# Substitutions in a nanobody against a Deinococcus IPT/TIG protein

The starting design was a 122-residue nanobody, modelled with all three CDR loops and part of its framework against the strands and adjoining loops of an IPT/TIG domain-containing protein from Deinococcus. All structures and outcomes were computed, not measured, with effects on binding inferred from predicted complexes. Numbering is sequential along each chain rather than by an antibody scheme.

Target sequence: MRVFFLSSLLTVGAVGLGLTSCAPAAQVAGVTVTPVLIKLSPAAARGENVTVQGRYLGGPATSKVLLGADGNGAGGYAIPASAVVSWTDSQIVFTVPSNAPVGGSWLYVEVGGMRSTGLPFSVRQ

Starting design: EVQLVESGGGLVQAGGSLRLFCAASGFISSFNFVAWLRQAPGKRREWVAMIDSDGDIDYADSVKDRFTISRDNAKNTVSLQMNSLKPEDTAIYFCAAQEIDEGEPPTAKKHWGQGTQVTVSS

Here is the predicted structure of the unmutated complex.
């Protein structure tokens, strides 16, 4: 019995196996979890602490915070490990590096080579 | 599928004002953030204003004190009031929003509008 892929589920005369249609085959072989950023303060000055909330943020040994990137993730730099105040799978606190360029950009988190989507973030004067 | 539609662009003389609107097919209050971005000819797309779900707001330095972002949940829109416009503000202006899909695993989705042209003549 087959269930068709449905937003147009319905068809007449056909029964589908659509229960598996929302899981790509590559993900079935192993679950790849991209880190998710949920919230951060949109701006902070150099030397101020920033709290990043998310899921699947890993830990400091295998992961990094990227500042200064564009909306596609190009051109950023990793903050030094000394800037990290605390790091859990759901929350990062870091200090904006004293050499961070002033201005608006995008913040990303990379966990084991997997990069999150970005959040807007501004380094204030 | 969430759709964002920008409006309010046009031609204006330097020193003038325009108000842009971003309308959403989903609830604008449920987005993790909404941002205005712009792309001038030959330049990369840059964000200029943002408002998040808690109402926290920030601006790019180049537009600070001239542009004001606001959210109207009743009209389901985010707007950008642009005052004291300069020729350098000439660009296509885009609305973007991020949605966090609850799921296992959760995912973040960005949505983009088509853009609206703003032209500031000297």
């Amino acid at each position: 019995m087959r269930v068709f892929f449905l937003s147009s589920l319905l068809t007449v005369g056909a029964v589908g196996l659509g229960l598996t249609s929302c899981a790509p085959a590559a993900q079935v072989a192993g679950v790849t979890v991209t880190p998710v950023l949920i919230k951060l303060s949109p701006a902070a000055a150099r030397g101020e602490n920033v709290t990043v909330q998310g899921r699947y943020l890993g830990g400091p040994a295998t992961s990094k915070v990227l500042l200064g990137a564009d909306g596609n993730g190009a051109g950023g730099y990793a903050i030094p490990a000394s800037a990290v105040v605390s790091w859990t799978d759901s929350q990062i606190v870091f200090t904006v590096p004293s050499n961070a360029p002033v201005g608006g950009s995008w913040l990303y988190v990379e966990v084991g080579g997997m990069r999150s989507t970005g959040l807007p973030f501004s380094v204030r004067q | 599928e969430v759709q964002l539609v920008e409006s309010g662009g046009g031609l204006v003389q330097a020193g003038g004002s325009l108000r842009l609107f971003c309308a959403a097919s989903g609830f604008i209050s449920s987005f993790n953030f909404v941002a205005w971005l712009r792309q001038a000819p030959g330049k990369r797309r840059e964000w200029v204003a943002m408002i998040d779900s808690d109402g926290d707001i920030d601006y790019a330095d180049s537009v600070k004190d001239r542009f004001t972002i606001s959210r109207d949940n009743a009209k389901n829109t985010v707007s950008l009031q642009m005052n004291s416009l300069k020729p350098e503000d000439t660009a296509i202006y885009f609305c973007a929003a991020q949605e966090i899909d609850e799921g296992e695993p959760p995912t973040a989705k960005k949505h983009w509008g088509q853009g609206t042209q703003v032209t500031v003549s000297s």

Binder Trp47 lay across target Gly104 to Trp106, Pro120 and Ser122, and binder Phe33 rested on target Trp106, Leu119 and Pro120. In CDR2, Asp52, Asp54 and Asp56 formed salt bridges with target Lys39. CDR3 reached target Val33, Val36, Arg55, Tyr56, Thr117 and Gly118.

## CDR3 and CDR1 around target Val36 and Ile38

Glu104 to Asp and Ala108 to Thr, both in CDR3, together underperformed the starting design in silico. Binder Glu104 had only grazed target Arg55 and Tyr56, while binder Ala108 had sat against target Thr117. The new complex could not be placed reliably, so its contacts offered no explanation.

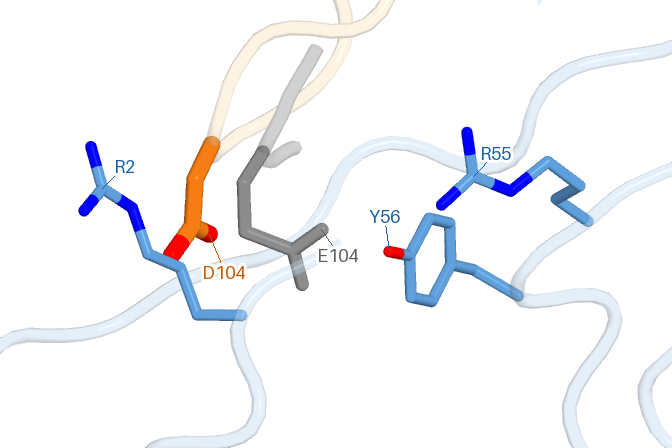
Binder Glu104 to Asp near target Arg55 and Tyr56, with the old side chain in gray, the new one in orange and target residues in blue. The close-ups each come from a single predicted structure, whose polar contacts are dashed; the discussion ignores those that don't recur across predictions.

Asn32 to Leu in CDR1, with Pro106 to Ala in CDR3, underperformed by a wide margin. Binder Asn32 had hydrogen-bonded to the backbone of target Ile38, and binder Pro106 had nestled against target Val36, Arg55 and Tyr56. No dependable pose emerged. A leucine side chain cannot form that bond and alanine lacks proline's rigid ring, so either substitution could have been costly.

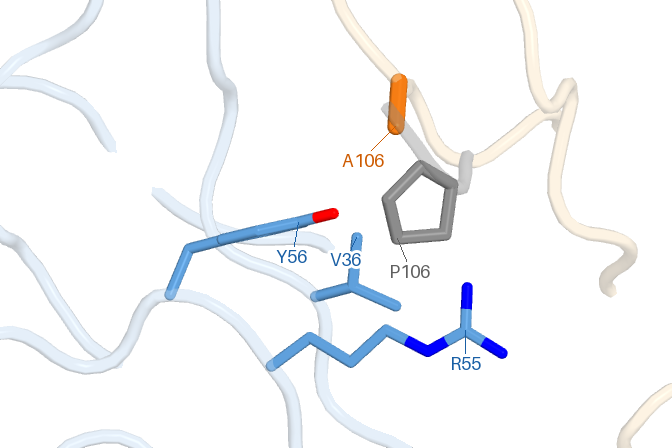
Binder Pro106 to Ala beside target Val36, Arg55 and Tyr56.

The design with Phe33 to Trp in CDR1 and Ile100 to Trp in CDR3 heavily underperformed in silico. Binder Phe33 had covered the patch around target Leu119, and binder Ile100 had met target Val36. The larger rings may have crowded the interface, but the pose was uncertain and their effects could not be separated. The starting design remained the running best.

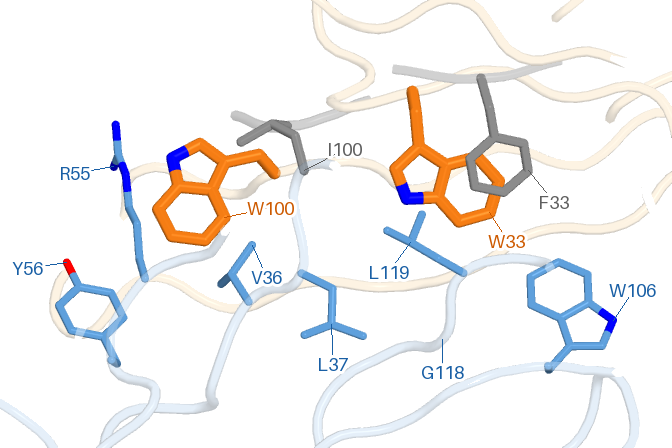
Binder Phe33 to Trp and Ile100 to Trp, with target Val36, Trp106 and Leu119.

## CDR2 at target Lys39 and Pro42

Asp52 to Tyr in CDR2 greatly outperformed the starting design in silico and became the running best. The position exchanged its salt bridge to target Lys39 for packing against that lysine, and binder Asp56 also began to pack there. Lysine carries a long hydrocarbon stem beneath its charge. With two other aspartates available for the charge, a ring against the stem was probably more useful than a third acid.

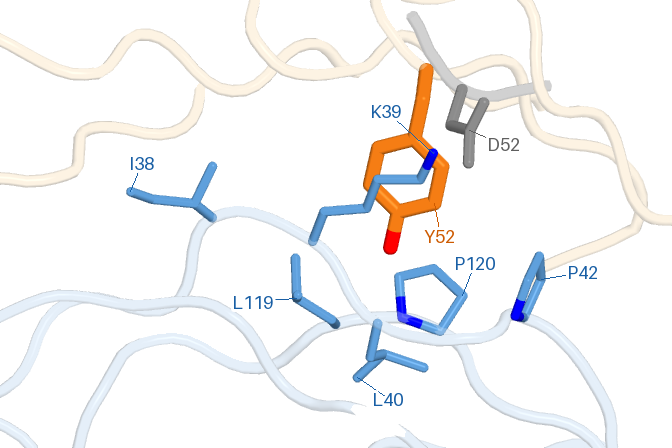
Binder Asp52 to Tyr beside target Ile38, Lys39 and Leu40.

With Asp58 to Ala in CDR2 and Gly103 to Arg in CDR3, the next design outperformed the running best, and both substitutions were kept. Binder Asp58 had only brushed target Pro42 and Ala43, whereas alanine settled on Pro42, a plausible match of nonpolar surfaces. Binder position 103 made no lasting contact before or after, though its neighbour Glu104 gained packing against target Tyr56. Neither substitution could be credited alone.

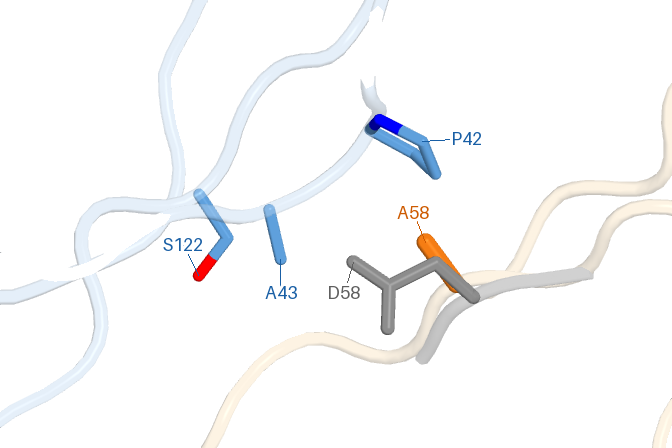
Binder Asp58 to Ala near target Pro42, Ala43 and Ser122.

Tyr52 to Asp, paired with Glu104 to Pro in CDR3, underperformed in silico. Binder Asp52 recovered its salt bridge to target Lys39, but the packing there from binder Tyr52 and Asp56 disappeared. Proline made no stable contact, giving up the salt bridge to target Arg55 and hydrogen bond to target Tyr56 that binder Glu104 had by then acquired. Either loss could have mattered.

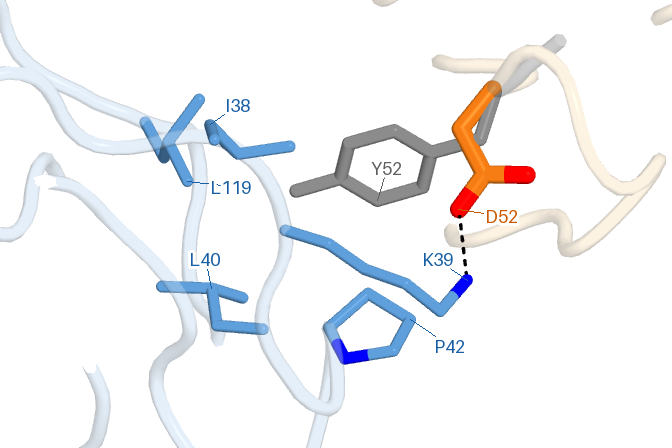
Binder Tyr52 to Asp, with target Lys39, Leu40 and Pro42.

## The target's Leu119, Ile38 and Val33 surfaces

Phe33 to Leu in CDR1 outperformed the running best in silico and was carried forward. Leucine only skimmed target Leu119 and Pro120, where the ring had packed. Elsewhere, binder Met50 gained packing against target Pro42 and binder Asp54 against target Lys39, while binder Gln98 traded a hydrogen bond to target Thr117 for one to the backbone of target Ile38. Binder Ile100 and Ala108 lost their packing against target Val36 and Thr117, respectively. The smaller side chain seemed to let the surrounding interface settle more favorably.

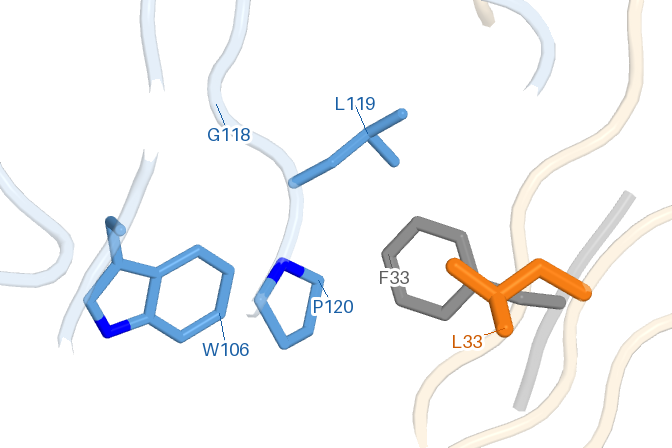
Binder Phe33 to Leu facing target Trp106, Leu119 and Pro120.

Changing Ile100 to Arg in CDR3 gave a design that sharply underperformed. Isoleucine had come to rest on target Ile38, but arginine found no consistent partner, and binder Gln98 lost its bond to the same target residue. A new backbone hydrogen bond linking binder Arg103 to target Arg55 evidently did not compensate. A long, charged side chain appeared poorly suited to this nonpolar spot.

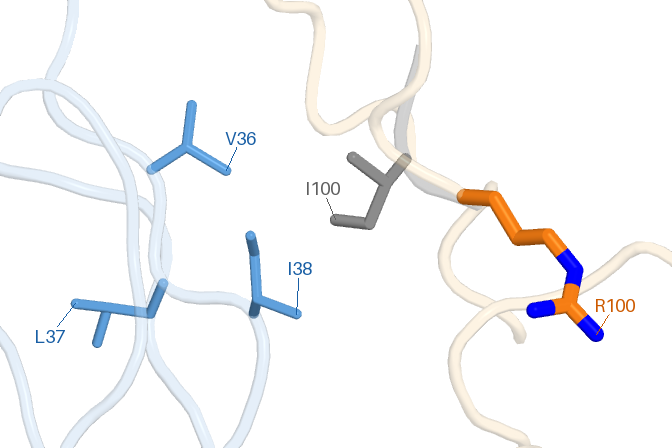
Binder Ile100 to Arg alongside target Val36, Leu37 and Ile38.

Pro105 to Leu in CDR3 roughly matched the running best and was not kept. Proline had made only glancing contact with target Val33, while leucine packed against target Val28 and Val33. However, binder Glu104 lost its bonds to target Arg55 and Tyr56, which may have cancelled the gain.

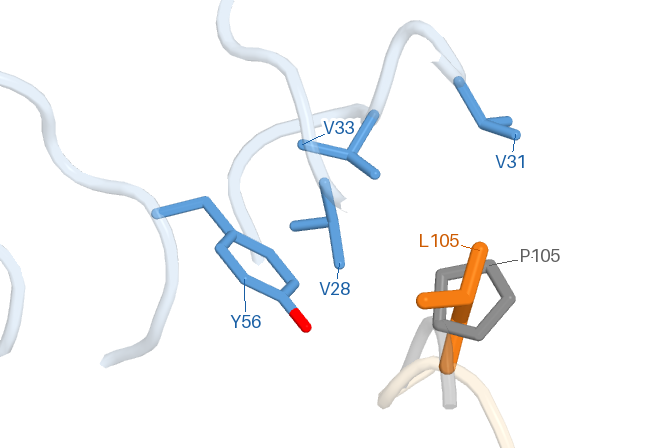
Binder Pro105 to Leu near target Val28, Val33 and Tyr56.

## The target's Pro42 and Tyr56 loops

Together, Tyr52 to Asp and Ala58 to Glu in CDR2 underperformed in silico. Binder Glu58 lay against target Pro42 and Ala43 and formed a salt bridge with target Arg124, but binder Lys64 also came near that arginine, a likely repulsion. Binder Asp52 paired with target Lys39 at the expense of the tyrosine's packing and its hydrogen bond, present by then, to the backbone of target Leu40. Extra salt bridges did not ensure better predicted binding.

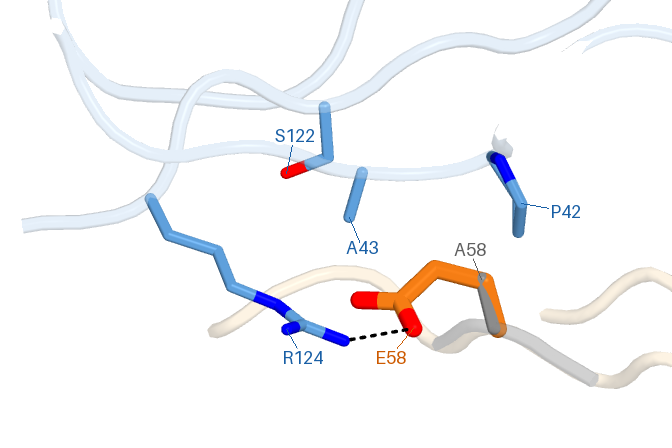
Binder Ala58 to Glu, with target Pro42, Ala43 and Arg124.

Thr107 to Phe in CDR3 underperformed severely. Threonine had scarcely reached target Val36, while phenylalanine pressed against target Val36 and Tyr56, and the pose shifted. Binder Tyr52 and Gln98 lost their bonds to the target backbone at Leu40 and Ile38, and binder Trp47 came off target Gly104. The ring probably made room for itself by displacing more valuable contacts.

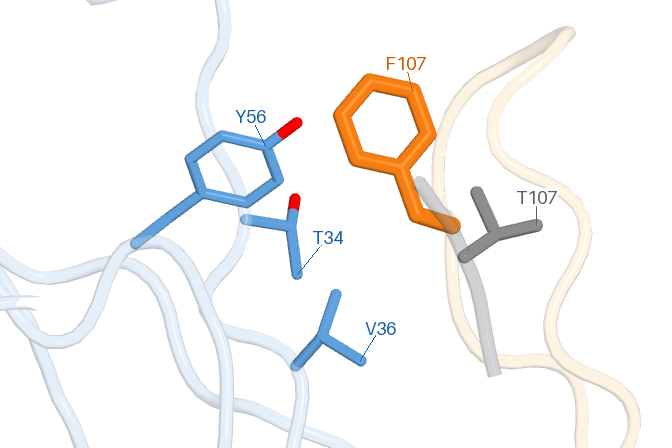
Binder Thr107 to Phe beside target Thr34, Val36 and Tyr56.

At the same position, Thr107 to Ile came out about level with the running best in silico and was not retained. Like threonine, isoleucine only grazed target Val36. The site apparently tolerated a modest branched side chain, polar or not.

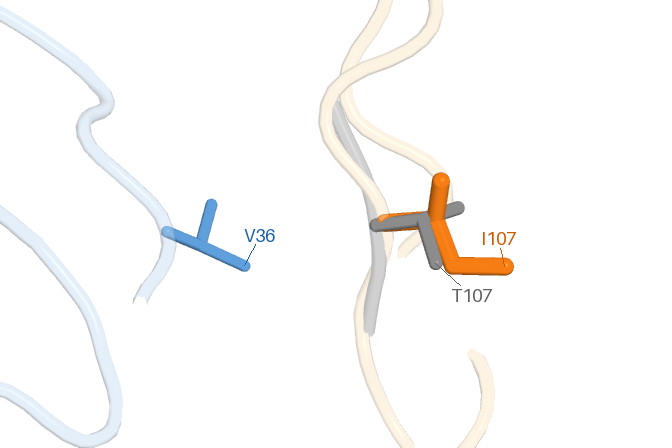
Binder Thr107 to Ile next to target Val36.

Glu104 to Asp, this time alone, performed on a par with the running best, which stayed unchanged. The shorter acid lost the salt bridge to target Arg55 and the hydrogen bond to target Tyr56, suggesting that those bonds added little. That weakened the explanation offered for Pro105 to Leu. It also cast suspicion on Ala108 to Thr in the earlier pairing, although the background had since changed.

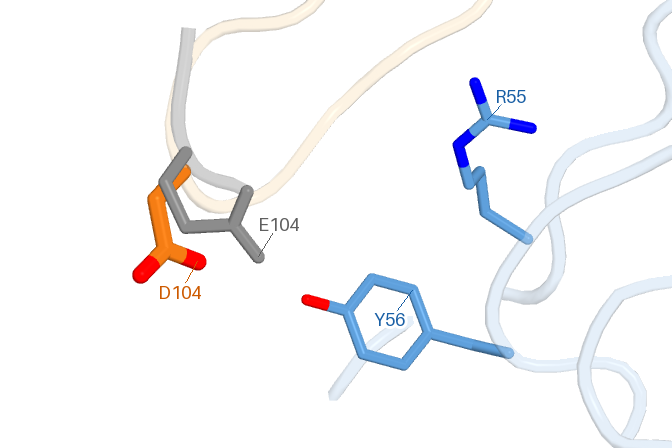
Binder Glu104 to Asp opposite target Arg55 and Tyr56.

## CDR2 and CDR1 at target Lys39 and Pro120

The design carrying Tyr52 to Arg greatly underperformed in silico. Tyrosine had lain against target Lys39 and bonded to the backbone of target Leu40, whereas arginine yielded no trustworthy pose. Repulsion between the new positive charge and the lysine was a plausible cause.

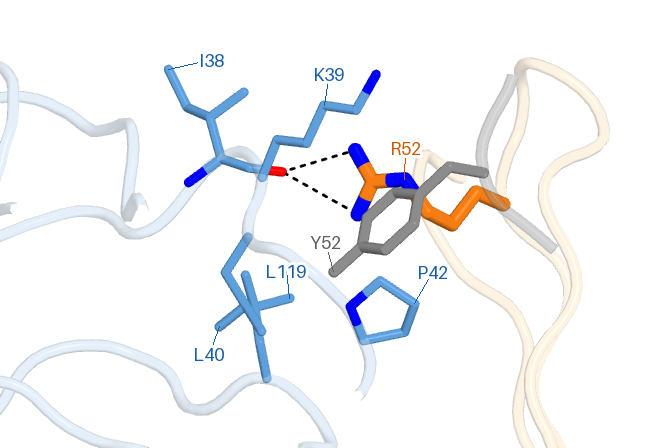
Binder Tyr52 to Arg near target Ile38, Lys39 and Leu40.

In CDR1, Phe31 to Ile with Leu33 to Phe underperformed the running best. Neither residue at binder position 31 held a lasting contact. Binder Phe33 again packed against target Leu119 and Pro120, but binder Met50 left target Pro42 and binder Gln98 lost its bond to target Ile38. This partly reversed the earlier rearrangement, making position 33 the likelier cause, though position 31 could have contributed.

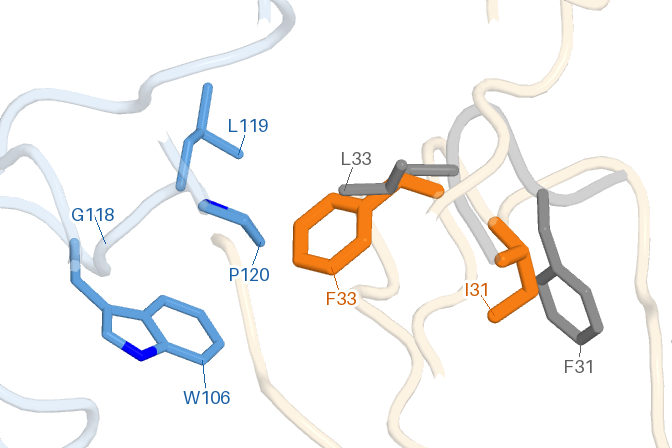
Binder Leu33 to Phe and Phe31 to Ile, with target Trp106, Leu119 and Pro120.

Combining Tyr52 to Asp with Glu104 to Val produced a design that underperformed by a large margin in silico. Binder Asp52 again offered target Lys39 a salt bridge in place of packing, and the bonds to the target backbone at Leu40 and Ile38 vanished. Valine kept neither of the glutamate's bonds to target Arg55 and Tyr56. The contacts did not clearly explain why this design fell further than the other returns to aspartate.

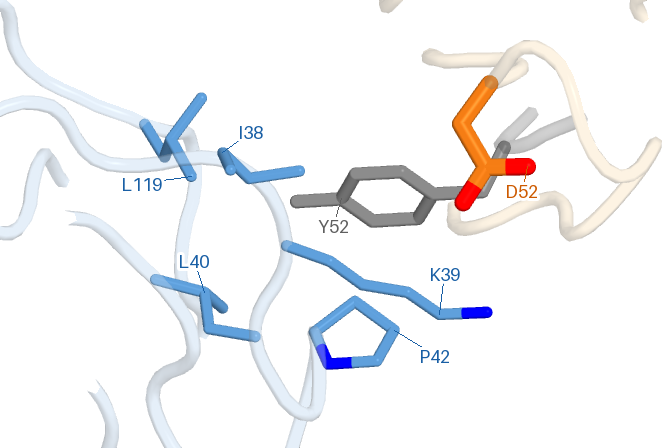
Binder Tyr52 to Asp among target Ile38, Lys39, Leu40 and Pro42.

## The whole interface

The overall best design carried Phe33 to Leu, Asp52 to Tyr, Asp58 to Ala and Gly103 to Arg. It far outperformed the starting design in silico, and its interface was predicted with confidence.

Final design: EVQLVESGGGLVQAGGSLRLFCAASGFISSFNLVAWLRQAPGKRREWVAMIYSDGDIAYADSVKDRFTISRDNAKNTVSLQMNSLKPEDTAIYFCAAQEIDEREPPTAKKHWGQGTQVTVSS

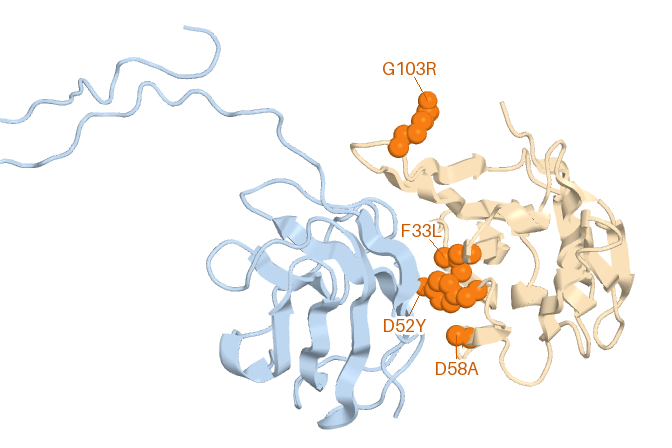
The final complex, with the target in pale blue, the binder in pale orange and side chains that differ from the start as orange spheres.

The predictions favored surrounding target Lys39 with a tyrosine at binder position 52, alongside the acids at 54 and 56. They also favored leucine over phenylalanine at binder 33, isoleucine over arginine at 100 and, less certainly, a small nonpolar residue at 58 against target Pro42.

In the best model, binder Asn32, Tyr52 and Gln98 hydrogen-bonded to the backbone of the target strand from Leu37 to Leu40. Binder Trp47 covered the patch around target Trp106 and Pro120, binder Arg44 paired with target Asp70, and binder Pro106 fitted against target Val36, Arg55 and Tyr56. Of these binder positions, only 52 was varied alone.

Binder positions 104, 105 and 107 tolerated aspartate, leucine and isoleucine, respectively, without benefit. The predictions argued against aspartate at 52, arginine at 52 or 100, and a bulky ring at 107, and generally favored preserving the bonds to the target backbone over adding bulk or salt bridges.